User: How can a small protein grip a surface that mixes exposed hydrophobic rings with charged side chains, covering the first without stranding the second? The target is a molybdopterin-guanine dinucleotide biosynthesis protein B (MobB) domain-containing protein from the Bacteroidota/Chlorobiota group.

Target: MKNLLIIGGAARNVGKTTFIENIIRKFSTSHKIVSIKIKTIYPNDYFFHGKDVNPLSKSEPYRITEIKKEDFKSDSGRMLNAGAYKVYKIKTKAEQLLNAFNNCLSDIGENVVIICETNSLRGFVRPALYLFIKMNDIDEMKQSAKKLCKFADKIILSNGEKHDFDFNNLNIQNNSWQIKKNRI

Starting 68-residue minibinder: MSEWEEFQELYRYRQEQYAEMLAEALRSGNAEAARRALQLLRSLKAAYLRPKSGGSDDFSSSDFSDDQ

Advisor: The binder's first helix lies along target R122, R126, L148 and F151, while its second meets target P43, A94, E95 and F124. All structures and binding changes here are computed, not measured. Each mutant builds on the working design, the best so far.

User: One mutant combines R to F at position 14 with N to R at position 30. In helix 1, binder R14 touches target S120 and F124 and hydrogen-bonds to the backbone of S120 and R122. Binder N30, in a loop, grazes target F47. True or false: binding changes very little.

Advisor: False; predicted binding improves greatly, and this becomes the working design. The binder shifts, setting F14 against target R122, G123 and L148, and R30 against target Y46. The ring may bury more comfortably than a charge, but this pair alone cannot assign the credit.

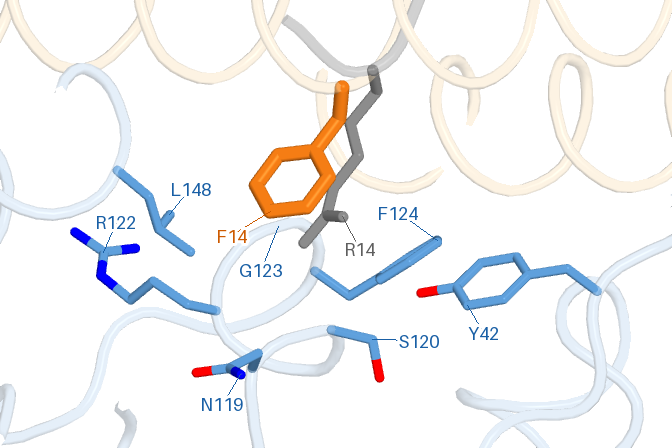
R to F at position 14 near target R122, G123 and L148, with the old side chain gray, the new one orange and target residues blue. Here and below, any dashes link polar atoms that lie close in one sampled model; the text follows the consensus of the predictions, so the two can differ.

User: Binder Y13, in helix 1, rests on target S144, K147 and L148. How does Y to W at position 13 change affinity?

Advisor: The prediction is that it falls sharply. The binder can no longer be placed reliably, perhaps because the larger ring does not fit against this target helix. Y13 stays.

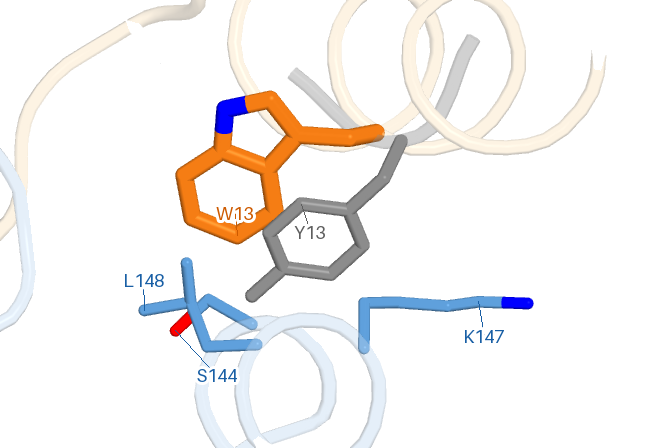
Y to W at position 13, with target S144, K147 and L148.

User: Binder E9, in helix 1, forms a salt bridge with target K150 and touches F151. Is E to D at position 9 harmful or helpful?

Advisor: Neither, according to the predictions, so E9 stays. The shorter acid still meets target F151 but loses the bridge, suggesting that this charge pair contributes little.

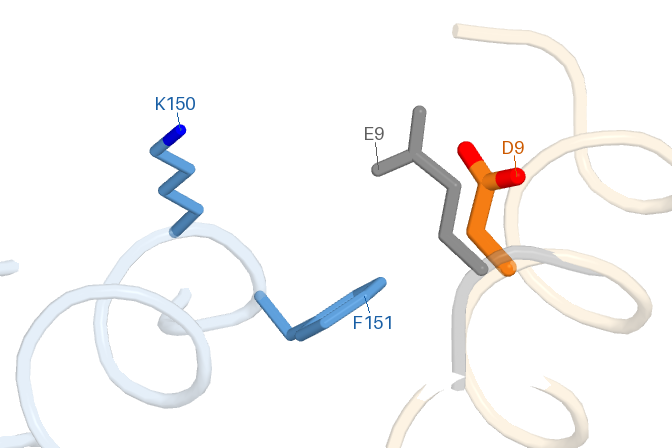
E to D at position 9, with target K150 and F151.

User: Binder A37, in helix 2, sits against target P43, while binder D66, in helix 3, has no lasting contact. With A to W at position 37 and D to I at position 66, should we expect improvement?

Advisor: No, expect a steep decline; neither is kept. Binder W37 touches target Y42, P43 and N44 and hydrogen-bonds to N44, while binder I66 finds no partner. The binder moves, and its F14, M21 and A33 each lose a contact. The bulky ring may wedge the surfaces apart, though its effect is not isolated.

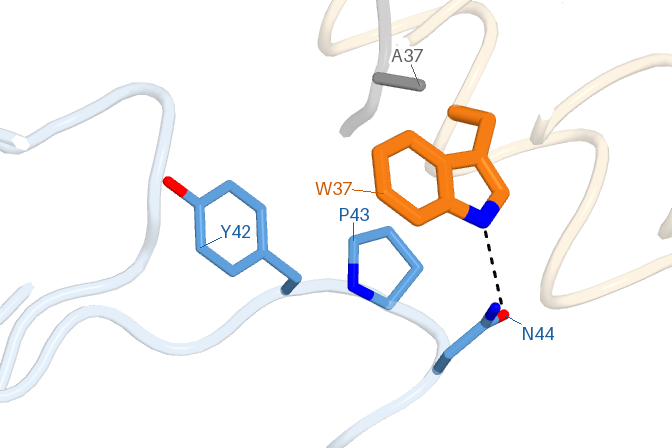
A to W at position 37, with target Y42, P43 and N44.

User: Binder L44, in helix 2, leans on target F124, and binder D66 remains unengaged. Would L to M at position 44 with D to W at position 66 bind any differently?

Advisor: Yes, more weakly in the model, so both are dropped. Binder M44 still meets target F124 and binder W66 stays unengaged, but the binder shifts, taking its L10 and F14 off target R122. The contacts do not reveal which mutation is responsible.

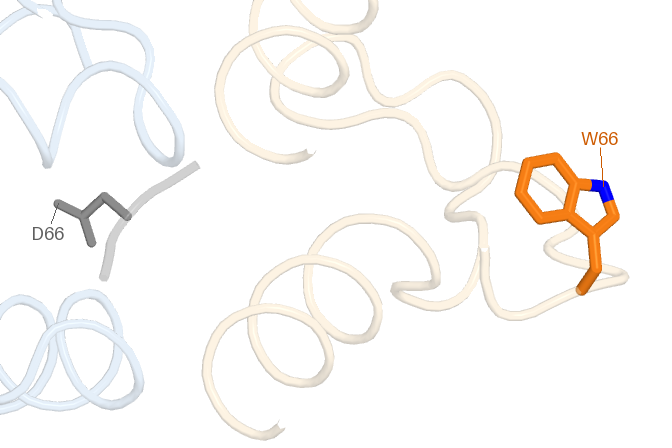
D to W at position 66, with the old binder overlaid on the new pose and no target residue close enough to draw.

User: In the working design, helix 3 places F64 against target L98, F101, N102, F124 and V125. Gain, loss or no change from F to V at position 64?

Advisor: No change is predicted, and F64 stays. The binder shifts and valine holds no stable contact. The contacts do not explain why that costs so little.

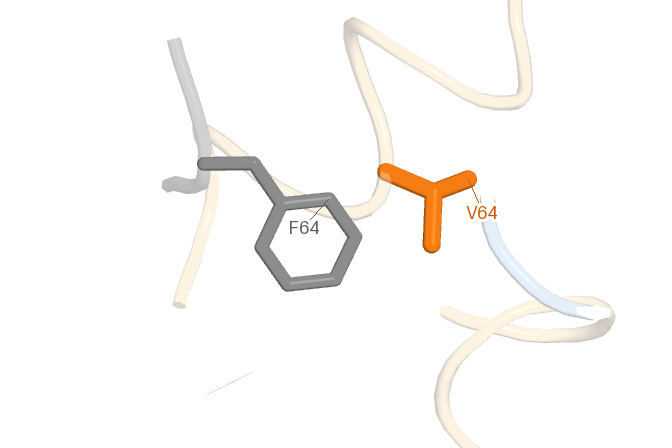
F to V at position 64, with the old binder overlaid on the new pose and no target residue within drawing range.

User: Binder L40, in helix 2, nestles against target A94 and E95. True or false: L to F at position 40 changes binding very little.

Advisor: False; modelled binding deteriorates badly, and L40 stays. No dependable bound arrangement emerges. A rigid ring probably needs more room than this spot offers.

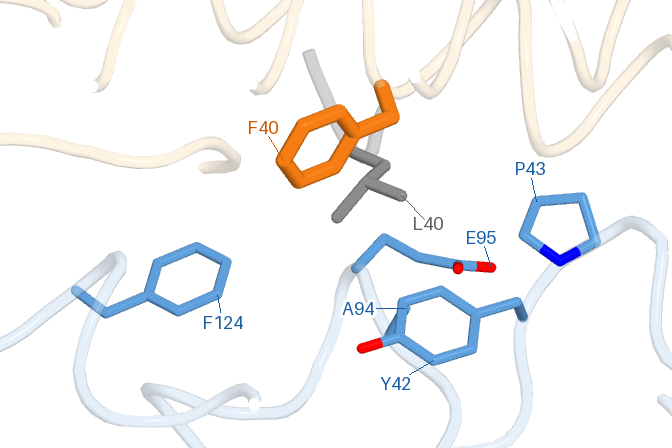
L to F at position 40, with target P43, A94 and E95.

User: Neither binder F7, in helix 1, nor D58, in helix 3, touches the target consistently. How does F to D at position 7 with D to L at position 58 change affinity?

Advisor: It raises predicted affinity, and both join the working design. Binder D7 forms salt bridges with target R122 and R126, while binder L58 stays unengaged. An acid beside two arginines is a plausible explanation, although the mutations are not tested separately.

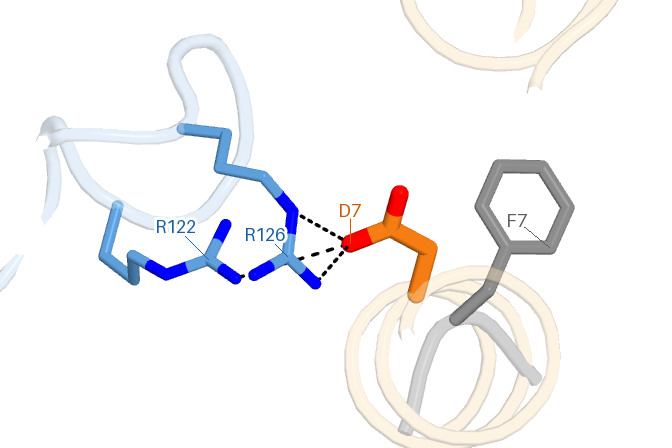
F to D at position 7, with target R122 and R126.

User: Binder L10, in helix 1, touches target R122 and F151. Is L to V at position 10 harmful or helpful?

Advisor: Helpful, the predictions suggest, and V10 is carried forward. It keeps both partners, while binder Y13 gains target F151 and binder F14 regains target R122, though some contacts elsewhere disappear. The smaller side chain may let the neighbouring rings settle closer.

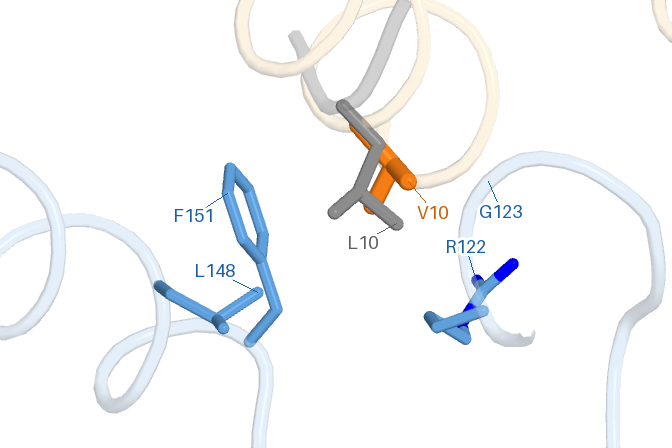
L to V at position 10, with target R122, G123, L148 and F151.

User: Binder P51 lies in a loop without a regular target partner. With P to R at position 51, should we expect improvement?

Advisor: No, expect a large decline; P51 stays. The arginine finds no partner either, but the binder moves, separating its F14 from target R122 and breaking its R36 hydrogen bond to the target Y42 backbone. Proline's rigidity may help hold the binder in shape.

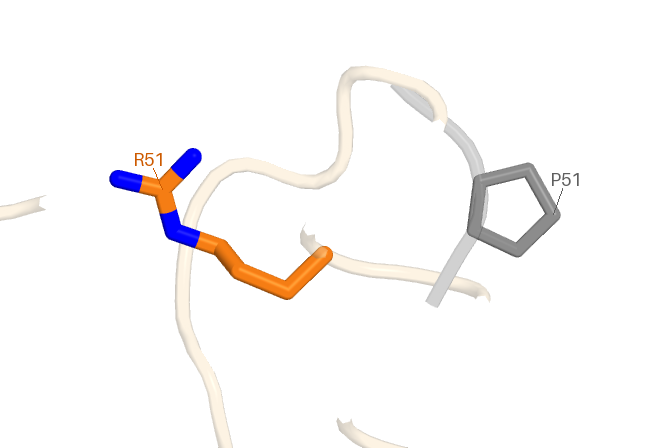
P to R at position 51, with the old binder overlaid on the new pose and no target residue near enough to show.

User: Binder L40 meets target A94 and E95, and binder R50, in a loop, brushes target F124. Would L to A at position 40 with R to P at position 50 bind any differently?

Advisor: Yes, weaker binding is predicted, so neither is kept. Binder A40 reaches only target E95, and binder P50 has no lasting contact. Alanine may underfill the space, or proline may strain the loop.

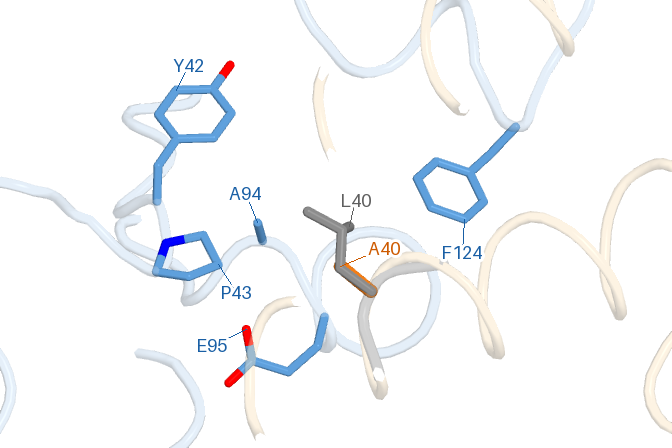
L to A at position 40, with target P43, A94 and E95.

User: Binder E24, in helix 1, skims target N44, and binder R30 lies on target Y46. Gain, loss or no change from E to S at position 24 with R to N at position 30?

Advisor: No change in computed binding, so the working design stands. Neither new residue holds on to the target. Both contacts seem dispensable, which points to binder F14 as the likelier source of the first mutant's gain.

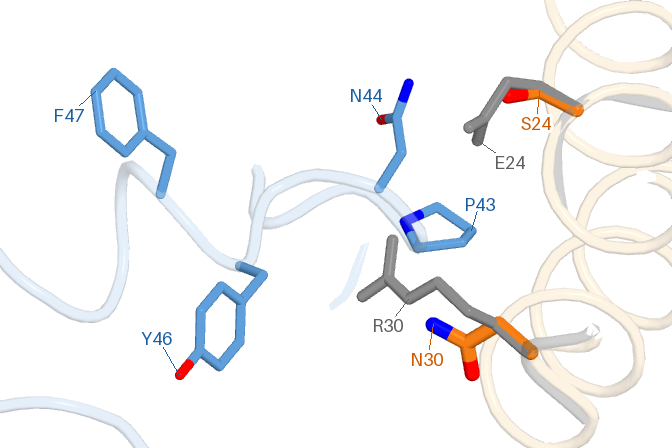
R to N at position 30 and E to S at position 24, with target P43, N44, Y46 and F47.

User: Binder Q39, in helix 2, touches target E95. True or false: Q to N at position 39 changes binding very little.

Advisor: True, as modelled, and Q39 stays. The shorter amide still reaches target E95, so either length appears adequate.

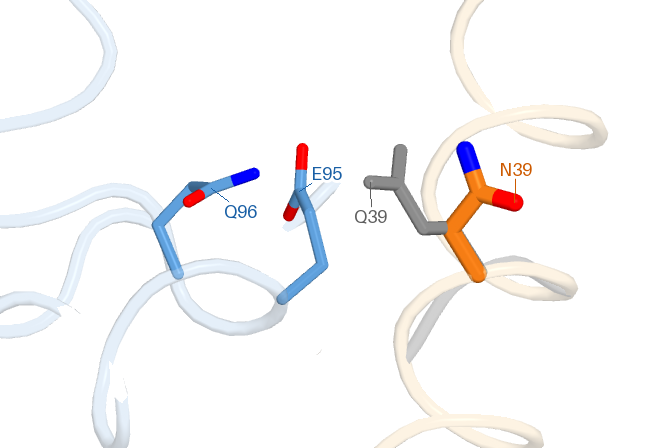
Q to N at position 39, with target E95 and Q96.

User: Binder F14 now covers target S120, R122, G123 and L148, while binder L40 meets target A94 and E95. How does F to N at position 14 with L to W at position 40 change affinity?

Advisor: It is expected to lower it greatly, and both are discarded. The binder's placement becomes uncertain. Asparagine gives up hydrophobic surface and tryptophan probably crowds its site; either could be responsible.

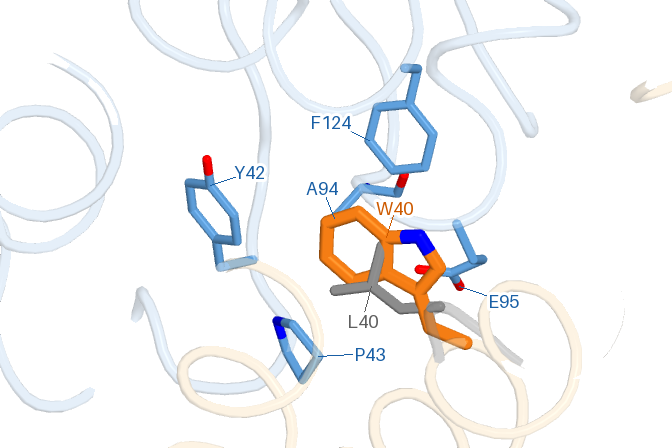
L to W at position 40, with target P43, A94 and E95.

User: Binder V10 touches target R122 and F151, and binder A47, in helix 2, touches target F124. Is V to A at position 10 with A to P at position 47 harmful or helpful?

Advisor: Harmful, by prediction, so neither is adopted. Binder A10 keeps its partners, but P47 loses target F124. The binder's F14 also leaves target L148, and its Y13 loses a hydrogen bond to the target S144 backbone. Alanine may be too small to support these rings, or proline may disturb helix 2.

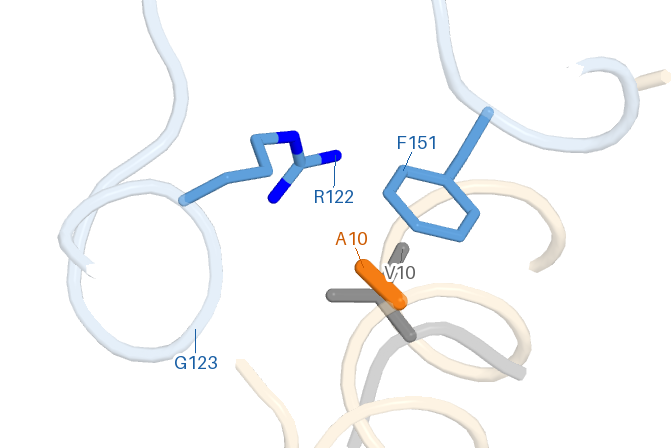
V to A at position 10, with target R122, G123 and F151.

User: Binder F14 contacts target S120, R122, G123 and L148, and binder A37 contacts target P43. With F to H at position 14 and A to F at position 37, should we expect improvement?

Advisor: No, expect a decline; neither is kept. In a shifted complex, binder H14 retains only target G123, while binder F37 meets target P43 and N44. The more polar histidine may suit its patch poorly, and bulk at position 37 may again displace the binder.

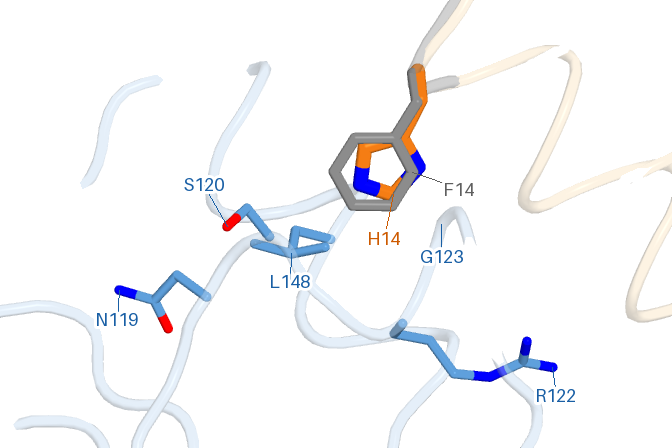
F to H at position 14, with target S120, R122, G123 and L148.

User: Which design comes out best, and what does this target want?

Advisor: The best carries F to D at position 7, L to V at position 10, R to F at position 14, N to R at position 30 and D to L at position 58. It is predicted to bind far better than the start, with a confidently modelled interface.

Its sequence: MSEWEEDQEVYRYFQEQYAEMLAEALRSGRAEAARRALQLLRSLKAAYLRPKSGGSDLFSSSDFSDDQ

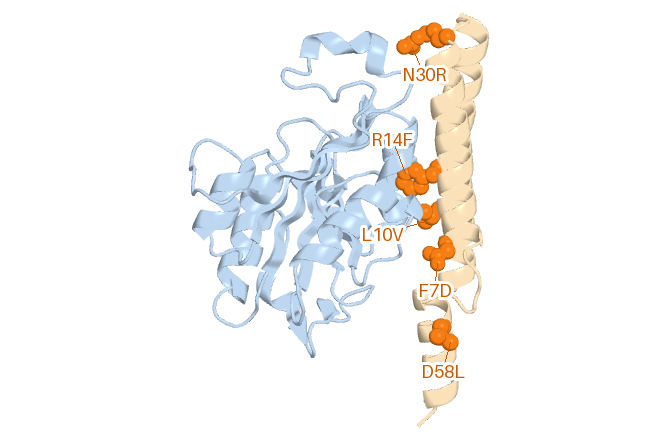
The whole final complex, with the target pale blue, the binder pale orange and side chains that differ from the start as orange spheres.

On binder helix 1, the predictions favor compact valine at position 10 against target R122 and F151, tyrosine at 13 along target S144, K147 and L148, and phenylalanine at 14 over target G123 and L148. An acid at binder position 7 complements target R122 and R126. The support for positions 7 and 14 comes from paired mutations.

On helix 2, they favor leucine at 40 against target A94 and E95, and probably a small residue at 37 against target P43. Binder R36 pairs with target E95 and hydrogen-bonds to the target backbone, though no mutant tests it, while binder L44 and A47 cover target F124.

The predictions argue against tryptophan at binder position 13, aromatic rings at 40 and arginine in place of P51. Less certainly, they disfavor polar residues at 14, bulk at 37, alanine at 10 or 40, and proline at 47 or 50. Positions 9, 24, 30, 39 and 64 tolerate the replacements tried. Overall, they favor side chains sized to fit this surface over larger ones that simply touch more of it.